Minibinder variants against an actinomycete CBS domain-containing protein

The binder covers a mostly helical surface of a CBS domain-containing protein from Actinomycetes, where valine, leucine and alanine side chains lie beside charged and polar ones. The structures and binding effects described here are all computed, and none of these binders has been made or assayed.

Target sequence: MRITDVINHKGSSVVTAGPDQDLAHLVRLLTEHNIGAVVIAGPDGSVAGIAGERDVVRALAAYGSEALSHPISDVMAAEVRTVAMDDDLTDVAASMTELRVRHMPVLVDSQLAAIVSIGDIVKEPHRRPAERDGVPDQLRARATCPHVTCLSDRIDG

Starting binder, 66 residues: GPDEDEDDEDTELIMKAMRNLSEAAKENKKIKEIFLPLLTIFERLAKGNEELQAYIKYIKKSLKSS

This is the structural model for those sequences.
């Protein structure tokens, strides 16, 4: 399975912030979007770093509420490994483990296209297309409706 | 292993961050407004520590009622 399979499932939207924006802005992004990390984009759109929930907690423990006004660049990880859409999930997960990182930006033609997490990769199951509801074959034996709008009215009726 | 060390460190960091914020939130409206989002972050990081999660949820409820 490839990174593109994960992105197709979770979506390709990516949340970014600037390195000069403050930690309070980072906190709002993390919680508003229900995500564990944000890609930090430089003025030219390049990946400048990545910052996440643990970076926020560490800063608050060290500096108190004053940390919320510090720039994101003070807490972000500036050395960021990136991946491509056609990279293998097993290889990416191994890289995350080896580098001890939980998130990697996804680049397409050197442009930020998405972000992937270790949680996204492990949630991507070894998924079969099989329906496991145990629907009786008798229902499947009848001809399928050629139009999407006609099926359920006959069954519920 | 490293997961065990990480859990202990996370608990201590979360507790220290909460102490630092609780005092500031009482007197500062800007801190109070971001405290609920921050507690959500703390709750997520406290996964696996049910007592800490319960404490964080209690604090969240207290802030919403005020």

At the start, binder helix 1 runs along target R54, R58, L60, A61, G64 and S65. Helix 2 covers target V27, T31, V57, L60 and L68 and reaches E53. Each variant is made from the baseline, the best design so far, and compared with it. Mutations carry forward only when a variant becomes the baseline.

1. I31M/I34V/L45Q is disfavored by the calculation. On binder helix 2, M31 adds target L68 and Q45 gains a hydrogen bond to target E53, but the shorter V34 leaves target V27 and only grazes A24 and L68. The lost packing may outweigh the additions, though no mutation is isolated.

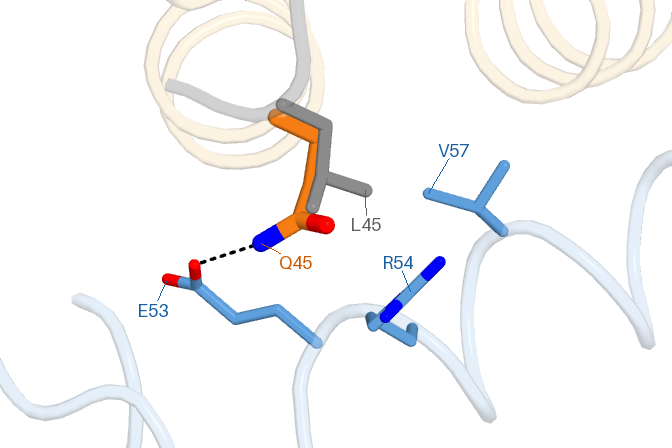
L45Q with target E53, R54 and V57, showing the old side chain in gray, the new one in orange and target residues in blue. These views use one predicted model apiece and draw its polar contacts as dashes; the discussion ignores those that don't recur across predictions.

2. G1S/E4P/D10N gives a predicted gain and becomes the baseline. Binder positions 1 and 4 make no lasting target contact. On helix 1, N10 replaces a salt bridge to target R54 with a hydrogen bond, and the binder repositions. These contacts do not readily explain the gain.

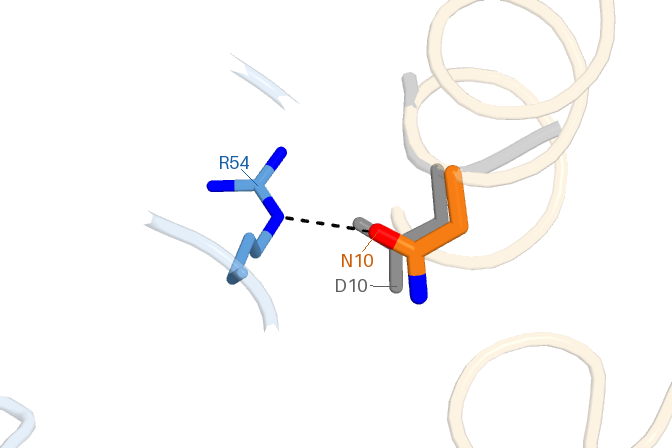
D10N beside target R54, with the old binder overlaid on the new pose.

3. K30R/I34L/L45V/E50P improves the modelled interface and is carried forward. On helix 2, L34 keeps target A24 and trades V27 and L68 for R28, while V45 adds target E53. Binder R30 stays free and P50 only brushes target C150. As the pose changes, binder I14 reaches target V57 and binder L21 leaves target L60 and S65, so the benefit may lie in the overall fit.

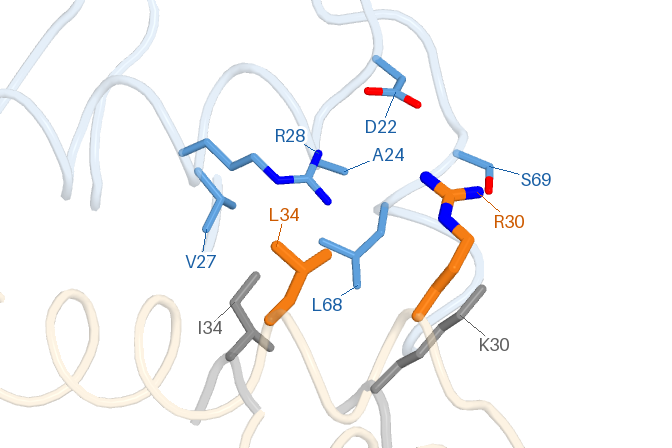
I34L and K30R with target residues including A24, V27, R28 and L68.

4. E9D/I14W/I41L brings a large predicted loss. Binder D9 is free, W14 still meets target V57, and L41 adds target V56. Helix 1, however, loses the packing of L13 and K16 against target A61 and the hydrogen bond from N20 to the target L60 backbone. The bulky tryptophan or reshaped residue 41 may push that helix out of place.

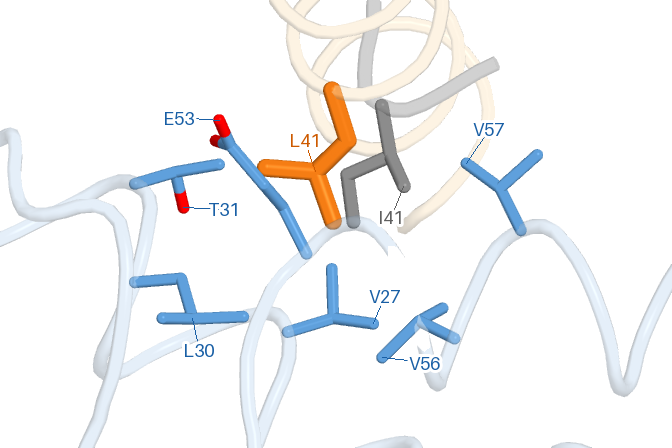
I41L among target V27, L30, T31, E53, V56 and V57.

5. K16H/L34Y/E51K leaves predicted binding about the same. Binder H16 adds a hydrogen bond to the target A61 backbone, Y34 extends to target L68, and position 51 stays clear of the target. Binder L38 loses target L60, which may offset the additions. There appears to be room for a ring at position 34.

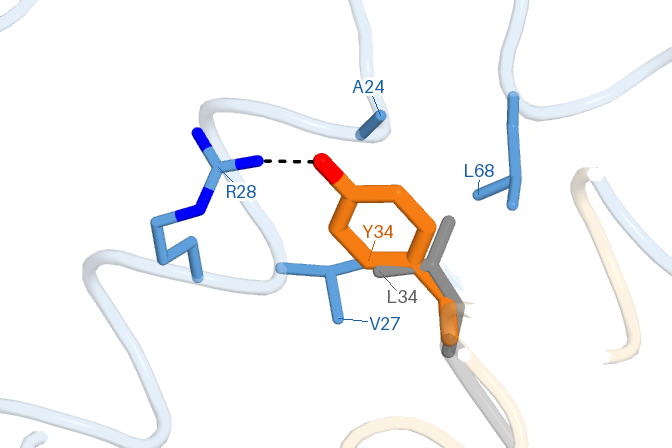
L34Y with target A24, V27, R28 and L68.

6. K16I/L38M/F42V is neutral in the calculation. Binder I16 keeps target A61, and M38 keeps target V27, L60 and L68. The small V42 hardly reaches target V57 and L60, which phenylalanine covers. New packing elsewhere, including binder A17 against target V57, may compensate.

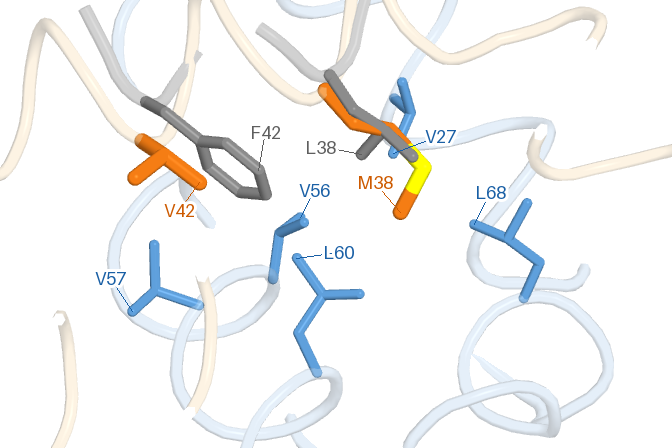
L38M and F42V with target V27, V56, V57, L60 and L68.

7. E6K/L21N/L38M is expected to reduce affinity sharply. Binder K6 grazes target R100, N21 hydrogen-bonds to the target S65 backbone, and M38 loses target V27. Binder N20 also loses its bond to target L60. Since variant 6 tolerates L38M, the likelier causes are the charge reversal near target arginines and the polar residue at 21.

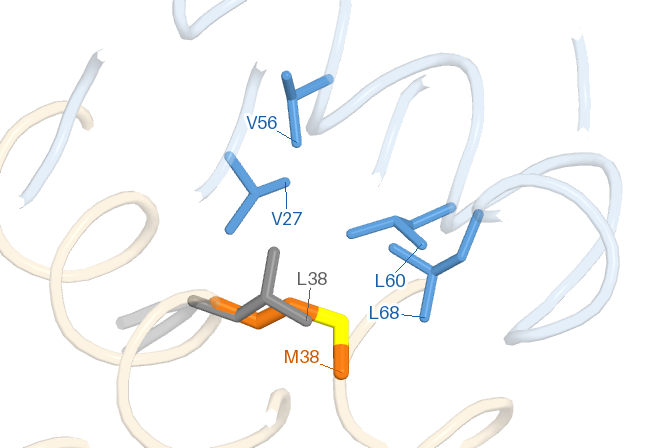
L38M with target V27, V56, L60 and L68.

8. S1N/R44S/E51D produces no appreciable predicted change. Binder positions 1 and 51 are off the interface. On helix 2, R44 forms a salt bridge with target E53 and hydrogen bonds to target N34 and the L30 and I35 backbones. In a shifted pose, S44 makes only a hydrogen bond to E53, and the contacts do not explain why this costs so little.

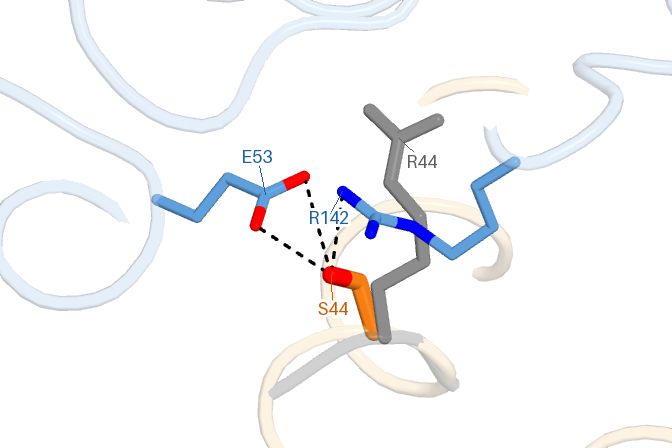
R44S with target E53 and R142, the old binder overlaid on the new pose.

9. I31A/I41K/F42Q/E51R is strongly disfavored, and the calculation cannot place the binder reliably. In the baseline, binder I31 touches target S65, I41 rests on target V27, L30, T31 and E53, and F42 covers target V57 and L60. Charged and polar groups at 41 and 42 probably suit this largely nonpolar patch poorly.

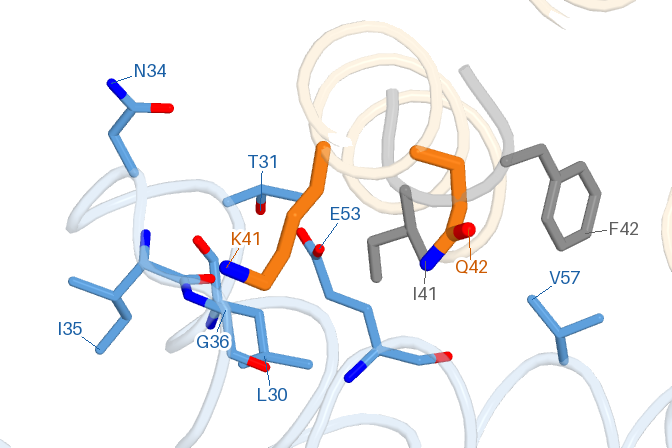
I41K and F42Q overlaid on the earlier pose, with target residues including L30, T31, E53 and V57.

10. With E6R/L13A/R30K/F42P, the modelled interface deteriorates severely and no dependable pose emerges. Several causes are plausible. Proline may distort binder helix 2 where F42 meets target V57 and L60, alanine shortens the side chain lying on target R58 and A61, and binder R6 brings positive charge toward target R54.

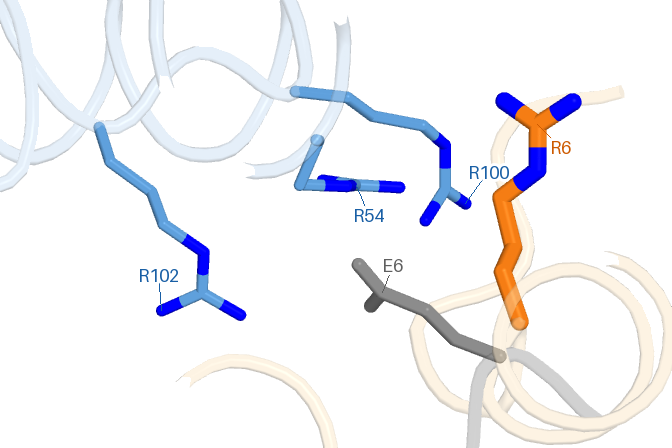
E6R with target R54, R100 and R102.

11. D8E/P37D/Y55K is expected to leave affinity essentially unchanged. Binder positions 8 and 55 do not engage the target. On helix 2, D37 keeps proline's contact with target T31 and adds a hydrogen bond to it, suggesting that this site is open enough to accept a charge.

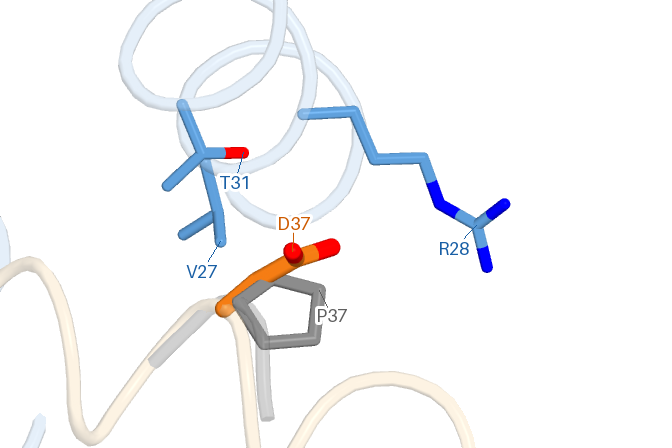
P37D with target V27, R28 and T31.

12. K16E/N20I/L38Q causes a large predicted loss and leaves the binder's placement uncertain. In the baseline, binder K16 lies on target A61, N20 bonds to the target L60 backbone, and L38 sits among target V27, L60 and L68. A polar amide in that hydrophobic cluster is a plausible cause, although the helix 1 mutations may contribute.

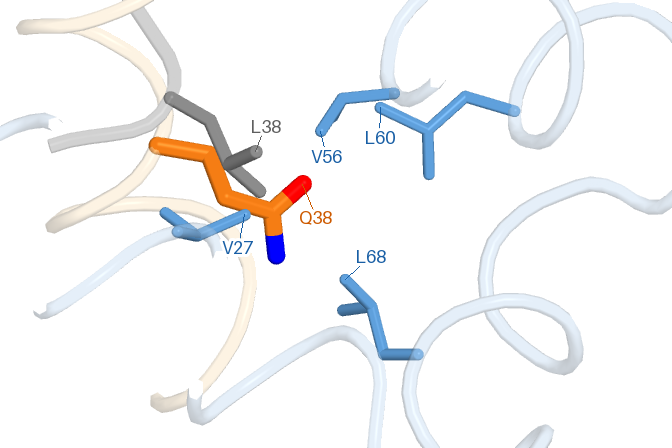
L38Q with target V27, V56, L60 and L68.

13. D3S/E6D/A17Q is heavily disfavored by the calculation. Binder S3 and D6 have no stable target contact. Q17 keeps target L60 and A61 and reaches G64, but its helix 1 neighbors disengage: K16 from target A61, and N20 from target L60 and G64. Glutamine seems too large for a place where alanine lets the helix lie close.

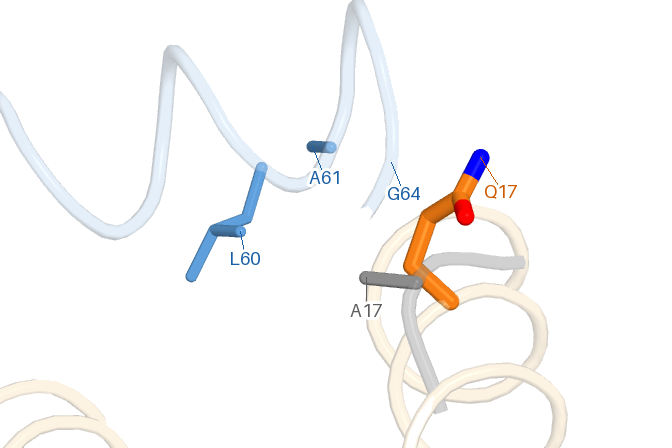
A17Q with target L60, A61 and G64, the old binder overlaid on the new pose.

14. E9Q/N20I/I31L/R44L is expected to reduce affinity. Binder I20 and L44 still touch target G64 and E53 respectively, but the hydrogen bonds and salt bridge at these positions disappear. Binder residue 31 moves from target S65 to L68. Variant 8 tolerates losing R44, so the missing arginine alone is an unlikely explanation.

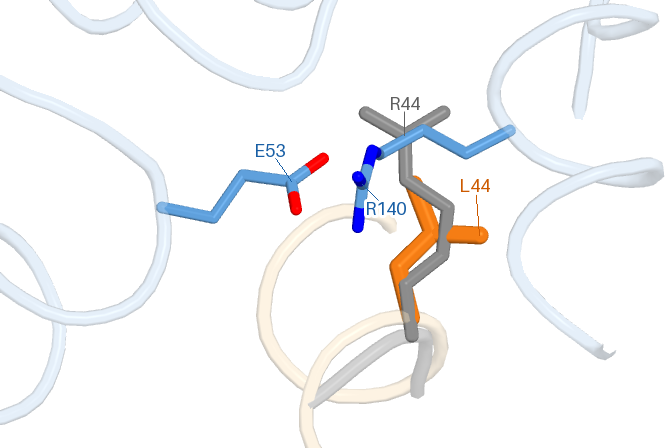
R44L with target E53 and R140, the old binder overlaid on the new pose.

15. D8E/L38E/I41N/F42L gives a steep predicted loss, with no trustworthy model of the complex. Baseline L38 and I41 share target V27 and between them cover target L30, L60 and L68. Burying a carboxylate and an amide there is probably costly, whereas F42L at least keeps nonpolar character.

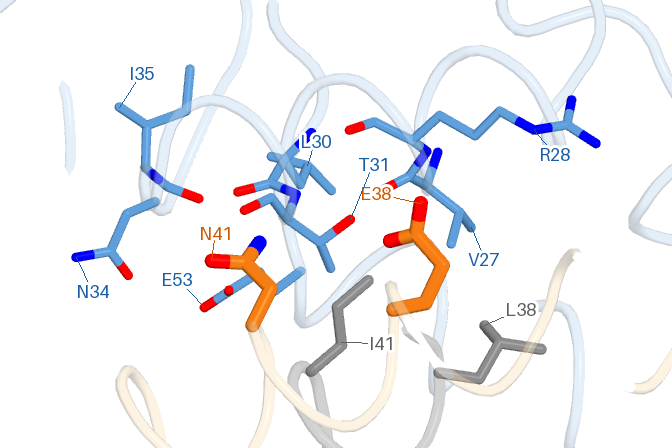
L38E and I41N overlaid on the earlier pose, with target residues including V27, L30, T31 and E53.

16. With E6D/P37V/E51F, the modelled interface holds about level. Binder V37 rests on target T31 as proline does, and neither D6 nor F51 keeps a target contact. Binder L21 regains target L60 and S65 while binder L34 loses target A24 and R28, changes that may cancel.

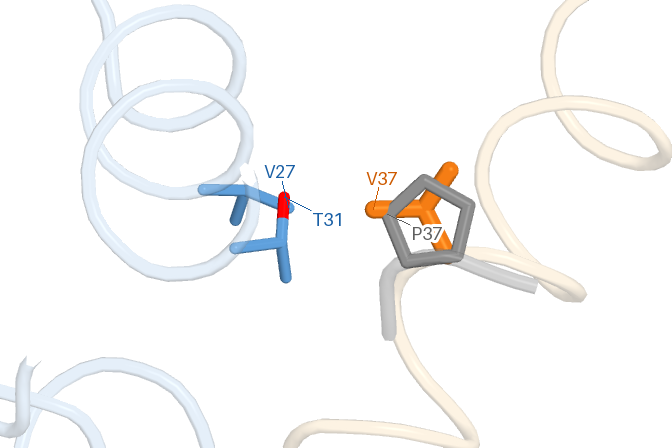
P37V with target V27 and T31.

17. L13N/P37L/G48R is favored by the calculation and becomes the baseline. Binder N13 keeps target A61 but gives up R58, and loop residue R48 lies near the similarly charged target R102. Binder L37 spans both target T31 and V27, and binder L21 returns to target L60 and S65. The wider hydrophobic coverage may account for the gain, but the mutations are not separated.

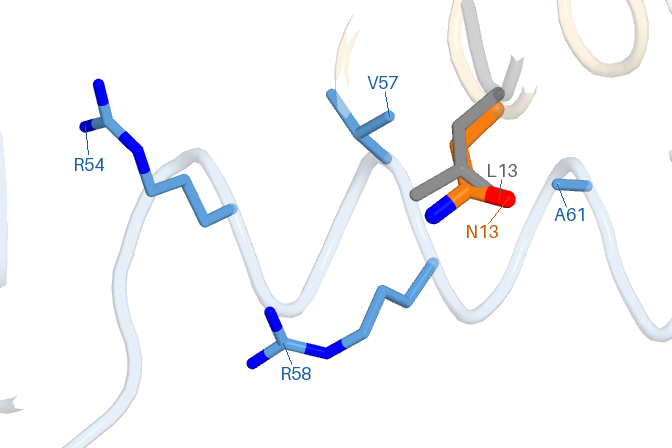
L13N with target R54, V57, R58 and A61.

18. D7E/N20L/K57A makes little difference to predicted affinity and is not kept. Binder positions 7 and 57 are off the interface. Binder L20 stays against target G64 but cannot hydrogen-bond to the target L60 backbone, so that bond appears dispensable in this setting.

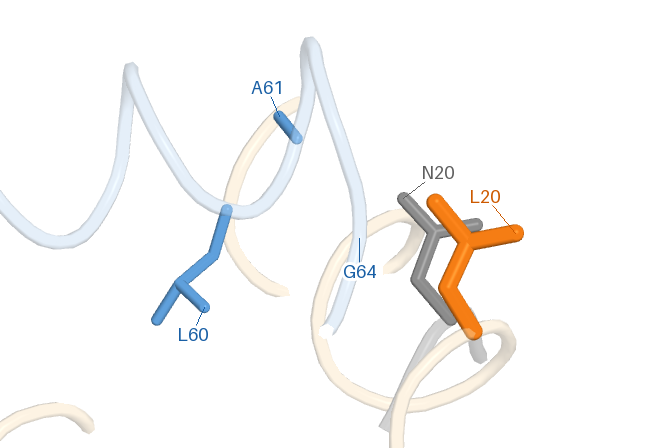
N20L with target L60, A61 and G64.

The best design overall is variant 17, which carries G1S/E4P/D10N, K30R/I34L/L45V/E50P and L13N/P37L/G48R. The calculation favors it by a wide margin over the start and models its interface with confidence.

Final binder: SPDPDEDDENTENIMKAMRNLSEAAKENKRIKELFLLLLTIFERVAKRNPELQAYIKYIKKSLKSS

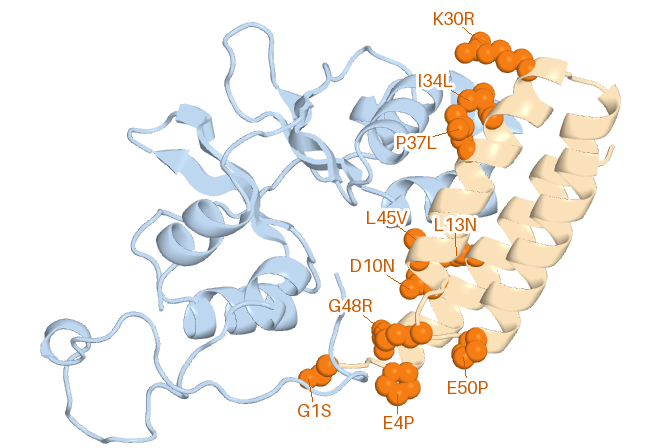
The final complex, with the target in pale blue, the binder in pale orange and side chains that differ from the start as orange spheres.

Against this target, the predictions favor a hydrophobic face on binder helix 2. L38, I41 and F42 cover target V27, L30, V57, L60 and L68. Methionine at 38 with valine at 42 is tolerated, but every variant placing a polar residue or proline in this group loses a reliable pose, always alongside other mutations. Nearby, binder position 34 accepts leucine or tyrosine, and position 37 accepts varied side chains, with leucine also reaching target V27.

On helix 1, the predictions favor a small residue at 17 against target L60, flanked by aliphatic I14 and L21. In the final model, binder D3 and E6 form salt bridges with the target's R54, R100 and R102 cluster, while the hydrogen bonds of binder N20 and R44 each appear replaceable. The changes to avoid, as inferred from combined mutations, are extra bulk at binder 14 or 17, positive charge at 6, and above all polar groups at 38, 41 and 42.